# Designing an antibody Fv against a DUF2787 protein

The target is a DUF2787 domain-containing protein from Alteromonadales.

Target sequence: MSHSIIRHRGLRLPARFYRKLESILAKNPGIQTGGITLNFRDENYSAEHGGYHPVEIRLDKEGDKWILCYVTDFAYAGLAAELEKDIDVCFISELFYSRLTGMMPLGRVKPFVRTFIENFIAYCDMGVYKLELSTD

Starting Fv, with VH and VL each numbered sequentially: VH: EVKLVESGGGLVAPGGSLKLSCAASGFNSLNEILSWVRQTPEKRLEWVAYISVITDEPYYPDTVKGRFTISRDNAKNTLYLQMSSLKSEDTAIYYCIRRASSSEYWGQGTTLTVSS VL: DVLMTQTPLSLPVSLGDQASISCRSSQTLLNSQGEQRLEWYLQKPGQSPKLLIYRASKLASGVPDRFSGSGSGTDFTLKISRVEAEDLGVYYCFQFLNDTMTFGGGTKLEIK

Computed backbone of the complex, before any changes:
């Protein structure tokens, strides 16, 4: 059974990004339909001390392959106790969101999206995240 | 600690040119808006330029479009405002601003006076 | 361009009074994510402006809870429940939506 993710045509995301996600999917073979939500969390991140922003990644199962839906990170706003969406890359709608600038077409911000994903990979390699999964 | 220090203000005749600088110290975020806002003698605040690190594109209101150019030098962590064809209505205190997801920093301002 | 109209231009108060400042925009400030993209700033004499309220109603760091913001769409209000001497200065509303930035004309809060 393949756990491969369909590569996004317009964004040349690093091959390591897909391989990292495919490795996670391969370790969870019981998911046959619906989707999976991946939550990457730095346990040391706080509004007071900073740290690495939490990241959520959604993938949906379609036939024998997976579709990357979005990559979203969250940040504290001021001293508020709640995390708020900061950057949202939606591959399905091809929309980009930033808390600072709002919504714009994904194609307008391709270099930034590559950097955002490359940083995520680097943080994974550093071991800063604890991973939690949820399924439909 | 982030600090922003503007410089380059002064007295200029109408039609003249001047370049403002804003030196920053501290960490550079990937998700920032870098901008210039001016305060007129009447205490009105007016945006004159910004650049988003995300798009790396400059934006200007119609009042300064074609006369002002925002730019940055990442190696020096410095934001610039090149102003030309200056008019008396450009007389103001010019503030440099860096806005990130969880923070916003304003400089102390530098004064431009355009007088015949 | 989005126009931002503040009223009143000057607001004389006694210390301890409630104060209310209005801001009206020419276009809705509600974005597609459901956020009211309206901010309030205070500029005290001799200082640069400082953020008080973001997203219409959320207090910035270090802002006392006697400040509150409300409103939606095109109509917004800043309230101070009990004015203190450190609250005096000029208040500005601000928007950053659709690639433009606009400040309101300002409201000077001053002692009667």
């Amino acid at each position: 059974m393949s756990h491969s993710i369909i590569r996004h045509r317009g964004l040349r995301l690093p091959a390591r990004f897909y391989r990292k996600l495919e490795s996670i999917l391969a370790k969870n073979p019981g998911i046959q339909t619906g989707g999976i939500t991946l939550n990457f969390r730095d346990e040391n991140y706080s509004a007071e001390h900073g740290g690495y922003h939490p990241v959520e990644i959604r993938l949906d199962k379609e036939g024998d392959k997976w579709i990357l839906c979005y990559v979203t990170d969250f940040a504290y706003a001021g001293l508020a106790a709640e995390l708020e969406k900061d950057i949202d890359v939606c591959f399905i709608s091809e929309l980009f969101y930033s808390r600072l600038t709002g919504m714009m077409p994904l194609g307008r911000v391709k270099p930034f999206v590559r950097t955002f994903i490359e940083n995520f990979i680097a943080y994974c390699d550093m071991g800063v995240y604890k991973l939690e999964l949820s399924t439909d | 600690e982030v600090k922003l220090v503007e410089s380059g203000g002064g007295l200029v005749a109408p039609g003249g040119s001047l370049k403002l600088s804003c030196a920053a110290s501290g960490f550079n975020s990937l998700n920032e808006i870098l901008s210039w806002v001016r305060q007129t003698p009447e205490k009105r605040l007016e945006w004159v330029a910004y650049i988003s690190v995300i798009t790396d594109e400059p934006y200007y209101p119609d009042t300064v479009k074609g006369r002002f150019t925002i730019s940055r030098d990442n190696a020096k962590n410095t934001l610039y405002l090149q102003m030309s064809s200056l008019k008396s209505e450009d007389t103001a205190i010019y503030y440099c601003i860096r806005r990130a997801s969880s923070s916003e920093y304003w400089g102390q301002g530098t004064t431009l006076t355009v007088s015949s | 361009d989005v126009l931002m109209t503040q009223t009143p231009l000057s607001l004389p108060v006694s210390l301890g009074d409630q104060a209310s400042i209005s801001c009206r925009s020419s276009q809705t400030l509600l974005n597609s994510q459901g956020e009211q993209r309206l901010e309030w700033y205070l500029q005290k004499p001799g200082q640069s402006p400082k953020l008080l309220i973001y997203r219409a109603s959320k207090l910035a760091s270090g802002v006392p809870d006697r400040f509150s913001g409300s409103g939606s769409g095109t109509d917004f209000t800043l309230k101070i429940s009990r004015v203190e001497a450190e609250d005096l200065g000029v208040y500005y509303c601000f928007q950053f939506l659709n690639d433009t930035m606009t400040f309101g004309g300002g409201t000077k809060l001053e002692i009667k």

All structures and outcomes here come from computational prediction, and none has been measured in an experiment.

## Round 1: VL Ala60→Glu

VL Ala60, in CDR-L2, has no consistent contact with the target.

Glutamate comes out ahead in the prediction, and this design becomes the incumbent. The new residue only grazes target Leu79, but its neighbours rearrange. VL Leu59 now rests against Leu79 and hydrogen-bonds to it backbone to backbone, VL Ser61 bonds to the backbone of target Gly78, and VL Tyr54 releases target Ala77. The benefit probably comes indirectly, from how the loop sits.

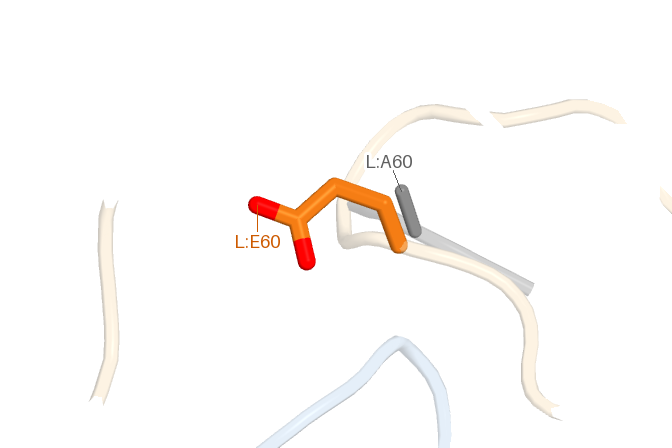
VL Ala60→Glu, with the old side chain gray and the new one orange; target residues, blue in close-ups, are too distant to appear. These views use one predicted model apiece and draw its polar contacts as dashes; some don't hold up in repeat predictions, and the text doesn't count them.

## Round 2: VL Phe96→Tyr

In CDR-L3, VL Phe96 lightly brushes target Leu100.

The edit is predicted to be deleterious, so phenylalanine stays. Tyrosine makes no lasting target contact, and the new CDR-L2 contacts with Gly78 and Leu79 disappear. The added hydroxyl may fit poorly and shift the Fv, though the local contacts do not explain the distant losses.

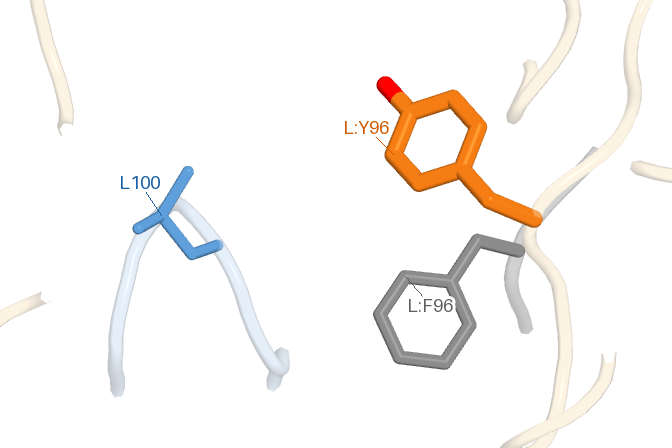
VL Phe96→Tyr beside target Leu100.

## Round 3: VL unchanged, VH Ser101→Lys

VH Ser101, in CDR-H3, hydrogen-bonds to target Asp86 and, through a backbone bond, to target Arg99.

Lysine comes out far behind, and the prediction can no longer place the Fv reliably. A positive charge might seem a natural partner for aspartate, but this site probably needs a short hydrogen-bonding group and has little room for a long chain.

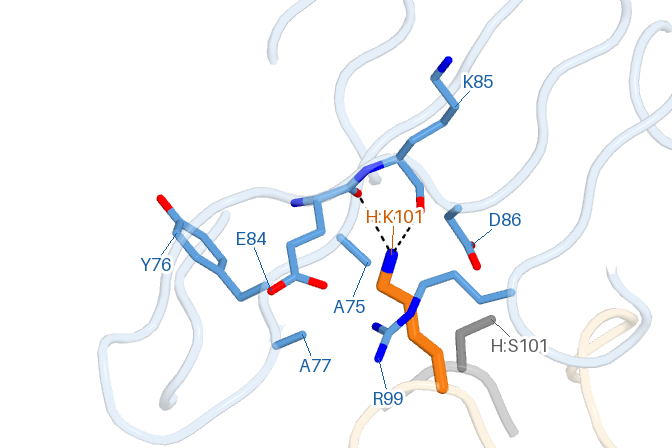
VH Ser101→Lys among target residues including Glu84, Lys85, Asp86 and Arg99.

## Round 4: VL Ser61→Thr

The incumbent's VL Ser61 hydrogen-bonds from CDR-L2 to the backbone of target Gly78.

The predicted effect is neutral, and serine is retained. Threonine makes the same bond, and its extra methyl group appears neither to help nor to obstruct.

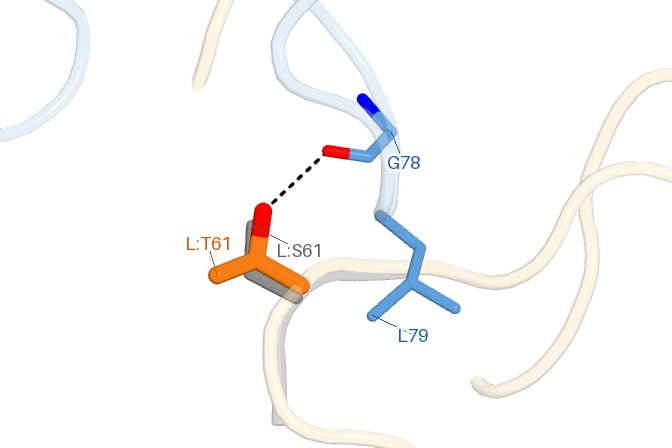
VL Ser61→Thr near target Gly78 and Leu79.

## Round 5: VL Arg37→Tyr

From CDR-L1, VL Arg37 hydrogen-bonds to the backbone of target loop residues Arg99 and Leu100.

This design falls behind the incumbent in the prediction. Tyrosine keeps only the bond to Arg99. Elsewhere, VL Tyr54 returns to target Ala77 and VL Ser61 loses its bond. Arginine, flexible and rich in hydrogen-bond donors, probably suits this stretch of backbone better than a rigid ring with one hydroxyl.

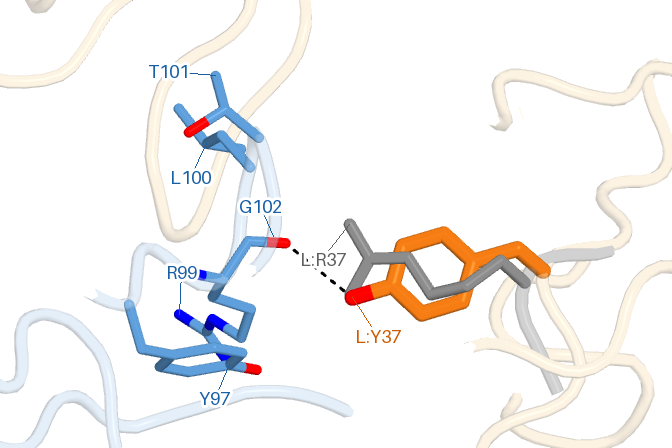
VL Arg37→Tyr by target Tyr97, Arg99, Leu100 and Thr101.

## Round 6: VH Ala100→Thr

VH Ala100, in CDR-H3, makes only glancing contact with target Leu100.

The two designs come out about level, so alanine remains. Threonine is just as marginal a contact, while VH Ser102 loses its hydrogen bond to the backbone of target Tyr76. That bond may contribute little.

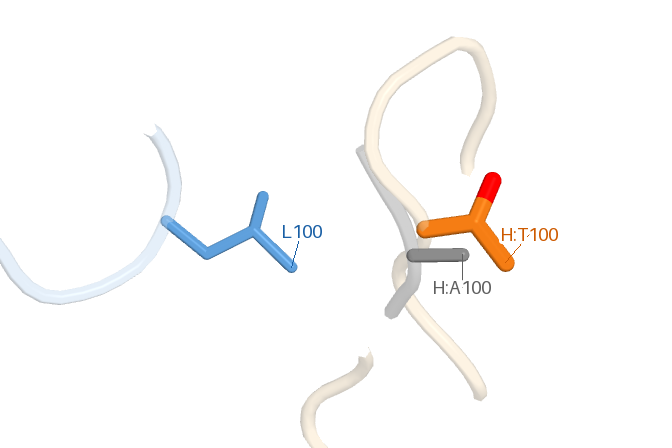
VH Ala100→Thr next to target Leu100.

## Round 7: VH Glu32→Pro

VH Glu32 sits in CDR-H1 and just reaches target Leu100.

Proline is predicted to be strongly deleterious, leaving no dependable model of the complex. So faint a contact cannot explain this. Proline restricts the backbone and removes its amide hydrogen, which may distort the loop between VH Asn31 and Ile33, both of which engage the target.

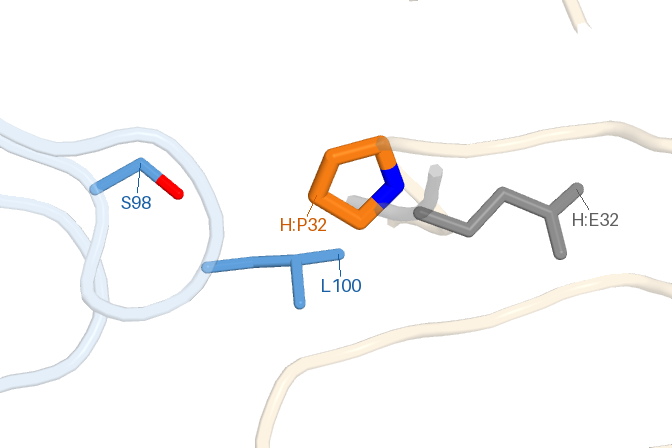
VH Glu32→Pro with target Ser98 and Leu100.

## Round 8: VH Ile54→Val

In CDR-H2, VH Ile54 lies against a hydrophobic patch formed by target Phe96, Val109 and Phe112.

Valine is predicted to be beneficial and is carried forward. It keeps these partners and adds target Met104, while VH Val53 now meets Phe112. VL Arg37 gives up its bond to Leu100. Removing a methylene probably lets CDR-H2 settle closer to the patch, so a smaller side chain can improve packing.

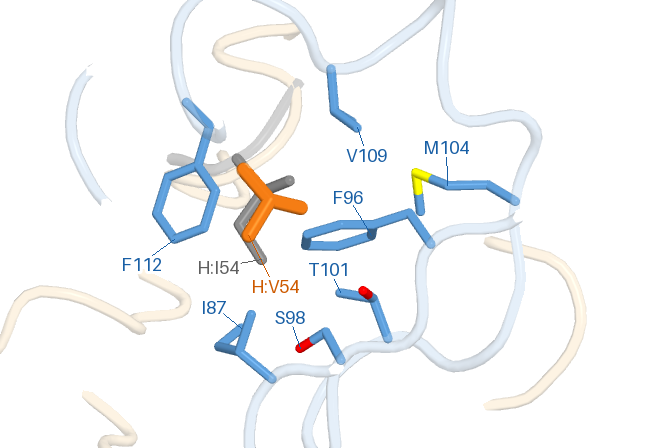
VH Ile54→Val amid target Phe96, Met104, Val109 and Phe112.

## Round 9: VH Thr55→Leu

The adjacent CDR-H2 residue, VH Thr55, rests on target Met104.

Leucine comes out behind in the prediction, and threonine stays. The larger side chain keeps Met104 and reaches Arg108 and Val109 on the target helix, but VH Val53 parts from Phe112. Leucine may gain its contacts by pushing the loop out of its close fit.

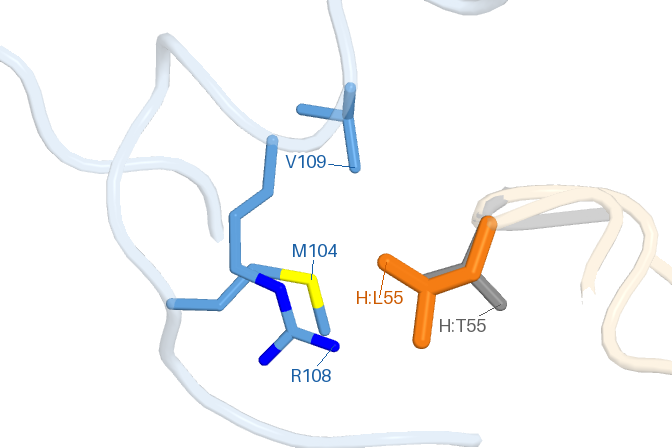
VH Thr55→Leu facing target Met104, Arg108 and Val109.

## Round 10: VH Arg99→Lys

VH Arg99, in CDR-H3, leans against target Leu100.

The prediction puts lysine ahead, giving a new incumbent. Lysine keeps the contact and the positive charge, and VL Arg37 recovers its hydrogen bond to the Leu100 backbone. A slimmer end group plausibly lets this target loop sit better between VH and VL.

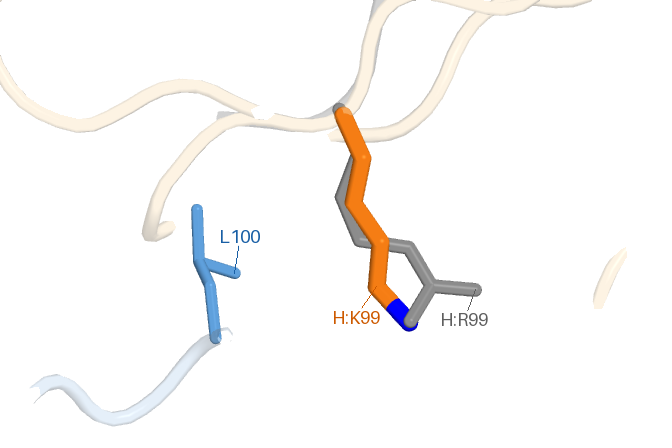
VH Arg99→Lys alongside target Leu100.

## Round 11: VH Ser101→Ala

VH Ser101 still hydrogen-bonds to target Asp86 and makes its backbone bond with target Arg99.

Alanine finishes far behind in the prediction and is dropped. It preserves the backbone bond and touches Asp86, but cannot hydrogen-bond to the carboxylate. VL Ser61 also loses its bond. With both lysine and alanine faring so poorly, the likely requirement is a small side chain whose hydroxyl satisfies Asp86.

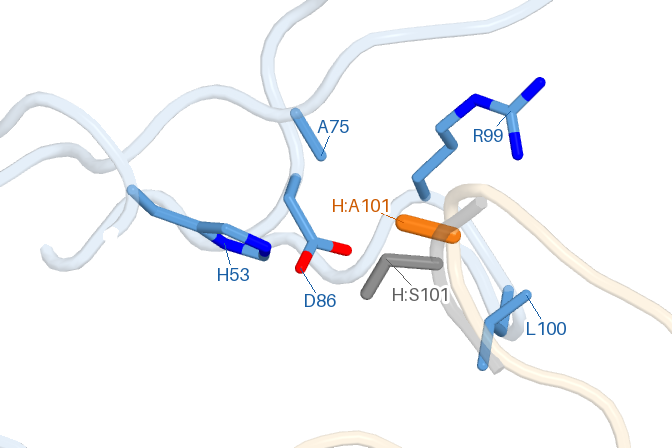
VH Ser101→Ala near target Asp86, Arg99 and Leu100.

## Round 12: VH Thr55→Leu

This edit returns in a design that now carries VH Lys99, with VH Thr55 still against target Met104.

Leucine is again predicted to be deleterious. As before, it adds target Arg108 and Val109 while VH Val53 loses Phe112. The repetition suggests a local problem in CDR-H2 that the CDR-H3 edit does not relieve.

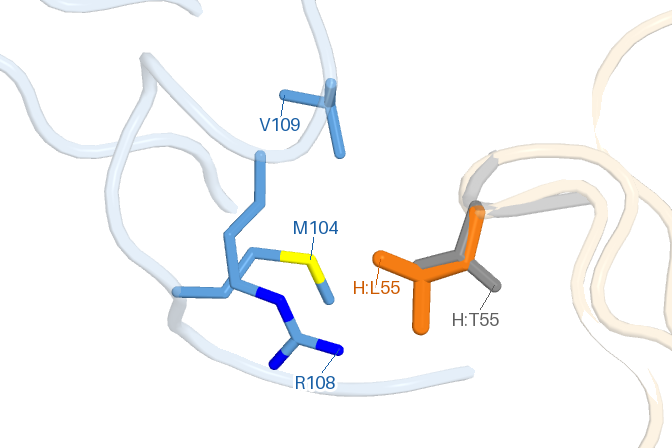
VH Thr55→Leu with target Met104, Arg108 and Val109.

## Round 13: VH Thr55→Ser

Here VH Thr55, which contacts target Met104, loses its methyl group but keeps its hydroxyl.

Serine comes out behind, leaving the incumbent unchanged. It loses Met104 and only skims target Arg108 and Val109. Threonine seems large enough to reach the methionine, yet compact enough to avoid the displacement seen with leucine.

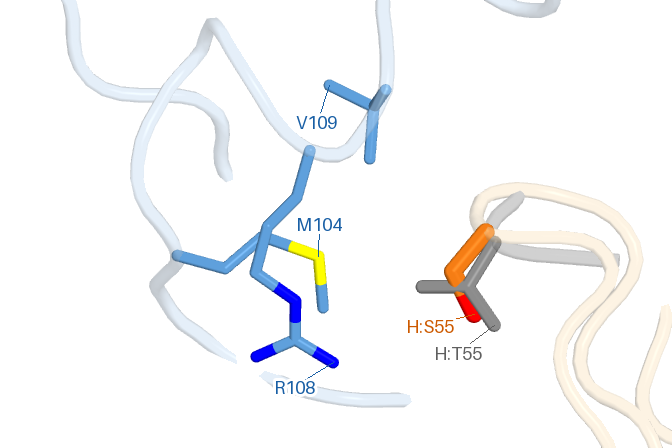
VH Thr55→Ser opposite target Met104, Arg108 and Val109.

## Round 14: VL Ser61→Lys

VL Ser61 enters this round hydrogen-bonded to the backbone of target Gly78.

Lysine is predicted to be neutral and is not adopted. The bond gives way to faint contacts with target Ala47, Gly78 and Leu79. Since serine, threonine and lysine perform alike, this bond appears dispensable, and its loss probably does not explain the outcomes of rounds 2, 5 and 11.

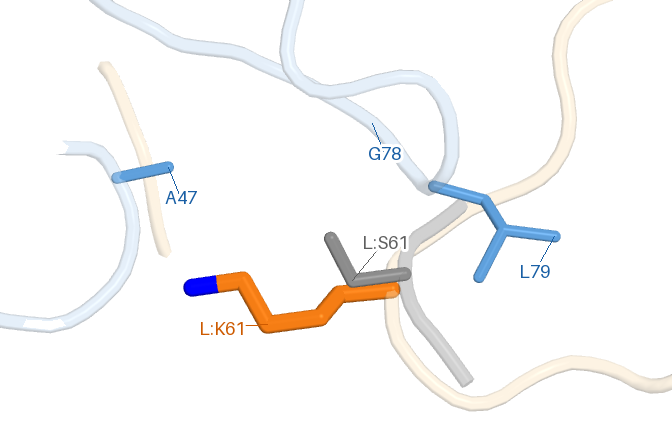
VL Ser61→Lys near target Ala47, Gly78 and Leu79.

## Round 15: VL Glu60→Leu

VL Glu60, introduced in round 1, lightly touches target Gly78 and Leu79.

The prediction places leucine behind, so glutamate stays. Leucine grazes the same residues, but VL Tyr54 loses its hydrogen bond and packing with Gly78, and VL Leu59 no longer nestles against Leu79. Glutamate outperforms both alanine and leucine, perhaps because a charged, water-facing side chain helps position its neighbours.

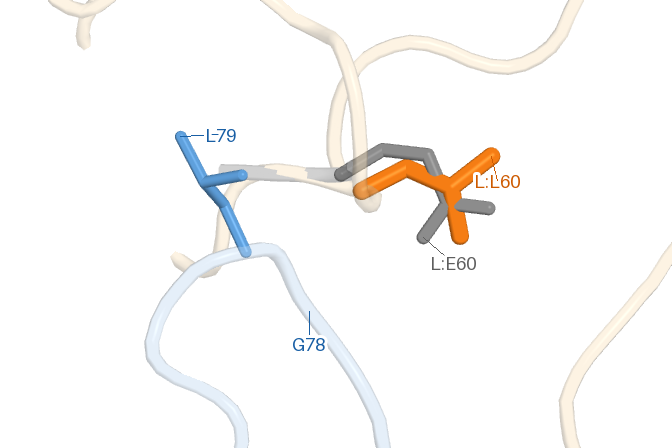
VL Glu60→Leu beside target Gly78 and Leu79.

## Round 16: VL Arg55→Gly

In CDR-L2, VL Arg55 forms a salt bridge with target Glu84 and a hydrogen bond with target Tyr97, while lying near the like charge of target Arg99.

Glycine is predicted to be deleterious and is discarded. It holds no target contact, and VL Glu35 stops packing against Tyr97. Arginine's favorable interactions apparently outweigh any repulsion from Arg99.

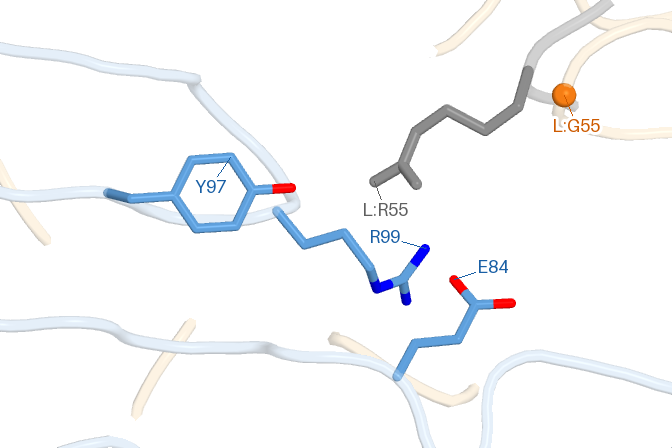
VL Arg55→Gly with target Glu84, Tyr97 and Arg99.

## Round 17: VL Arg55→Thr

A short polar side chain now replaces VL Arg55, the partner of target Glu84 and Tyr97.

Threonine comes out behind in the prediction, and arginine remains. The new residue only brushes target Arg99. VL Glu35 gains a salt bridge to Arg99 but approaches the like-charged Glu84, and VL Tyr54 bonds to the Ala77 backbone. Meanwhile VH Asn31 loses its bond to Asp86, VH Ser101 its backbone bond to Arg99, and VL Gln33 its contact with Met103. Arginine's reach and charge probably help organize this whole polar region.

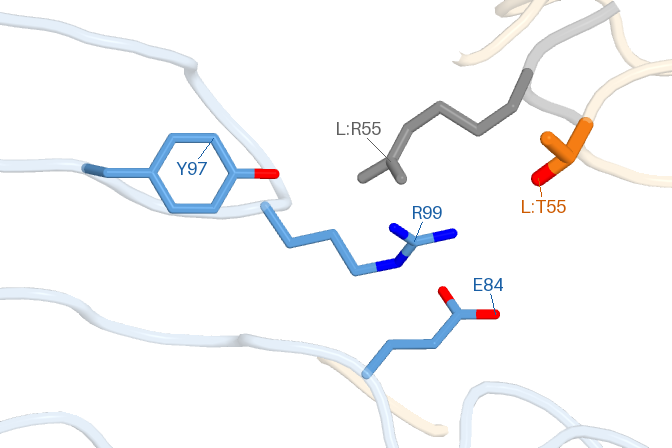
VL Arg55→Thr among target Glu84, Tyr97 and Arg99.

## The resulting design

The best design combines VL Ala60→Glu, VH Ile54→Val and VH Arg99→Lys. It comes out far ahead of the starting Fv, with a confidently predicted interface.

Final Fv: VH: EVKLVESGGGLVAPGGSLKLSCAASGFNSLNEILSWVRQTPEKRLEWVAYISVVTDEPYYPDTVKGRFTISRDNAKNTLYLQMSSLKSEDTAIYYCIRKASSSEYWGQGTTLTVSS VL: DVLMTQTPLSLPVSLGDQASISCRSSQTLLNSQGEQRLEWYLQKPGQSPKLLIYRASKLESGVPDRFSGSGSGTDFTLKISRVEAEDLGVYYCFQFLNDTMTFGGGTKLEIK

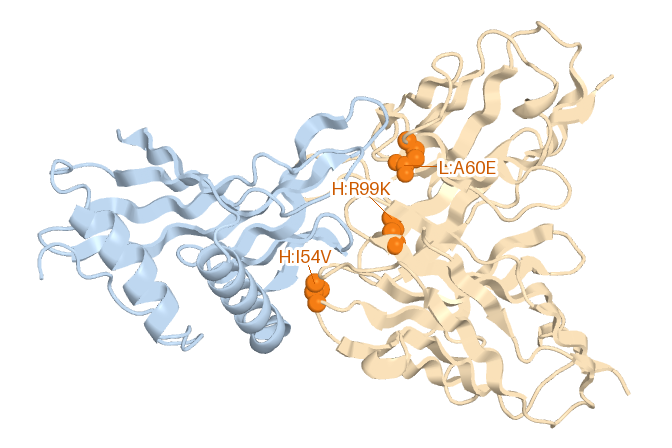
The final complex, with the target pale blue, the Fv pale orange and the side chains that differ from the start as orange spheres.

## What this target wants from a binder

At target Asp86, the predictions favor a small hydrogen-bonding partner, VH Ser101, with VH Asn31 bonding alongside. At Glu84 they favor a long, positive side chain, VL Arg55, which also reaches Tyr97. The target's Arg99–Leu100 loop is best served by VL Arg37 bonding to its backbone and VH Lys99 lying against Leu100.

The hydrophobic surface of target Phe96, Met104, Val109 and Phe112 favors compact, β-branched residues, namely VH Val54 and Thr55. Near target Gly78 and Leu79, glutamate is preferred at VL 60, apparently for its effect on neighbouring residues. VL 61 and VH 100 tolerate the substitutions tried.

The predictions argue most strongly against lysine or alanine at VH 101 and proline at VH 32. They also disfavor leucine or serine at VH 55, tyrosine at VL 37 or 96, leucine at VL 60, and glycine or threonine at VL 55.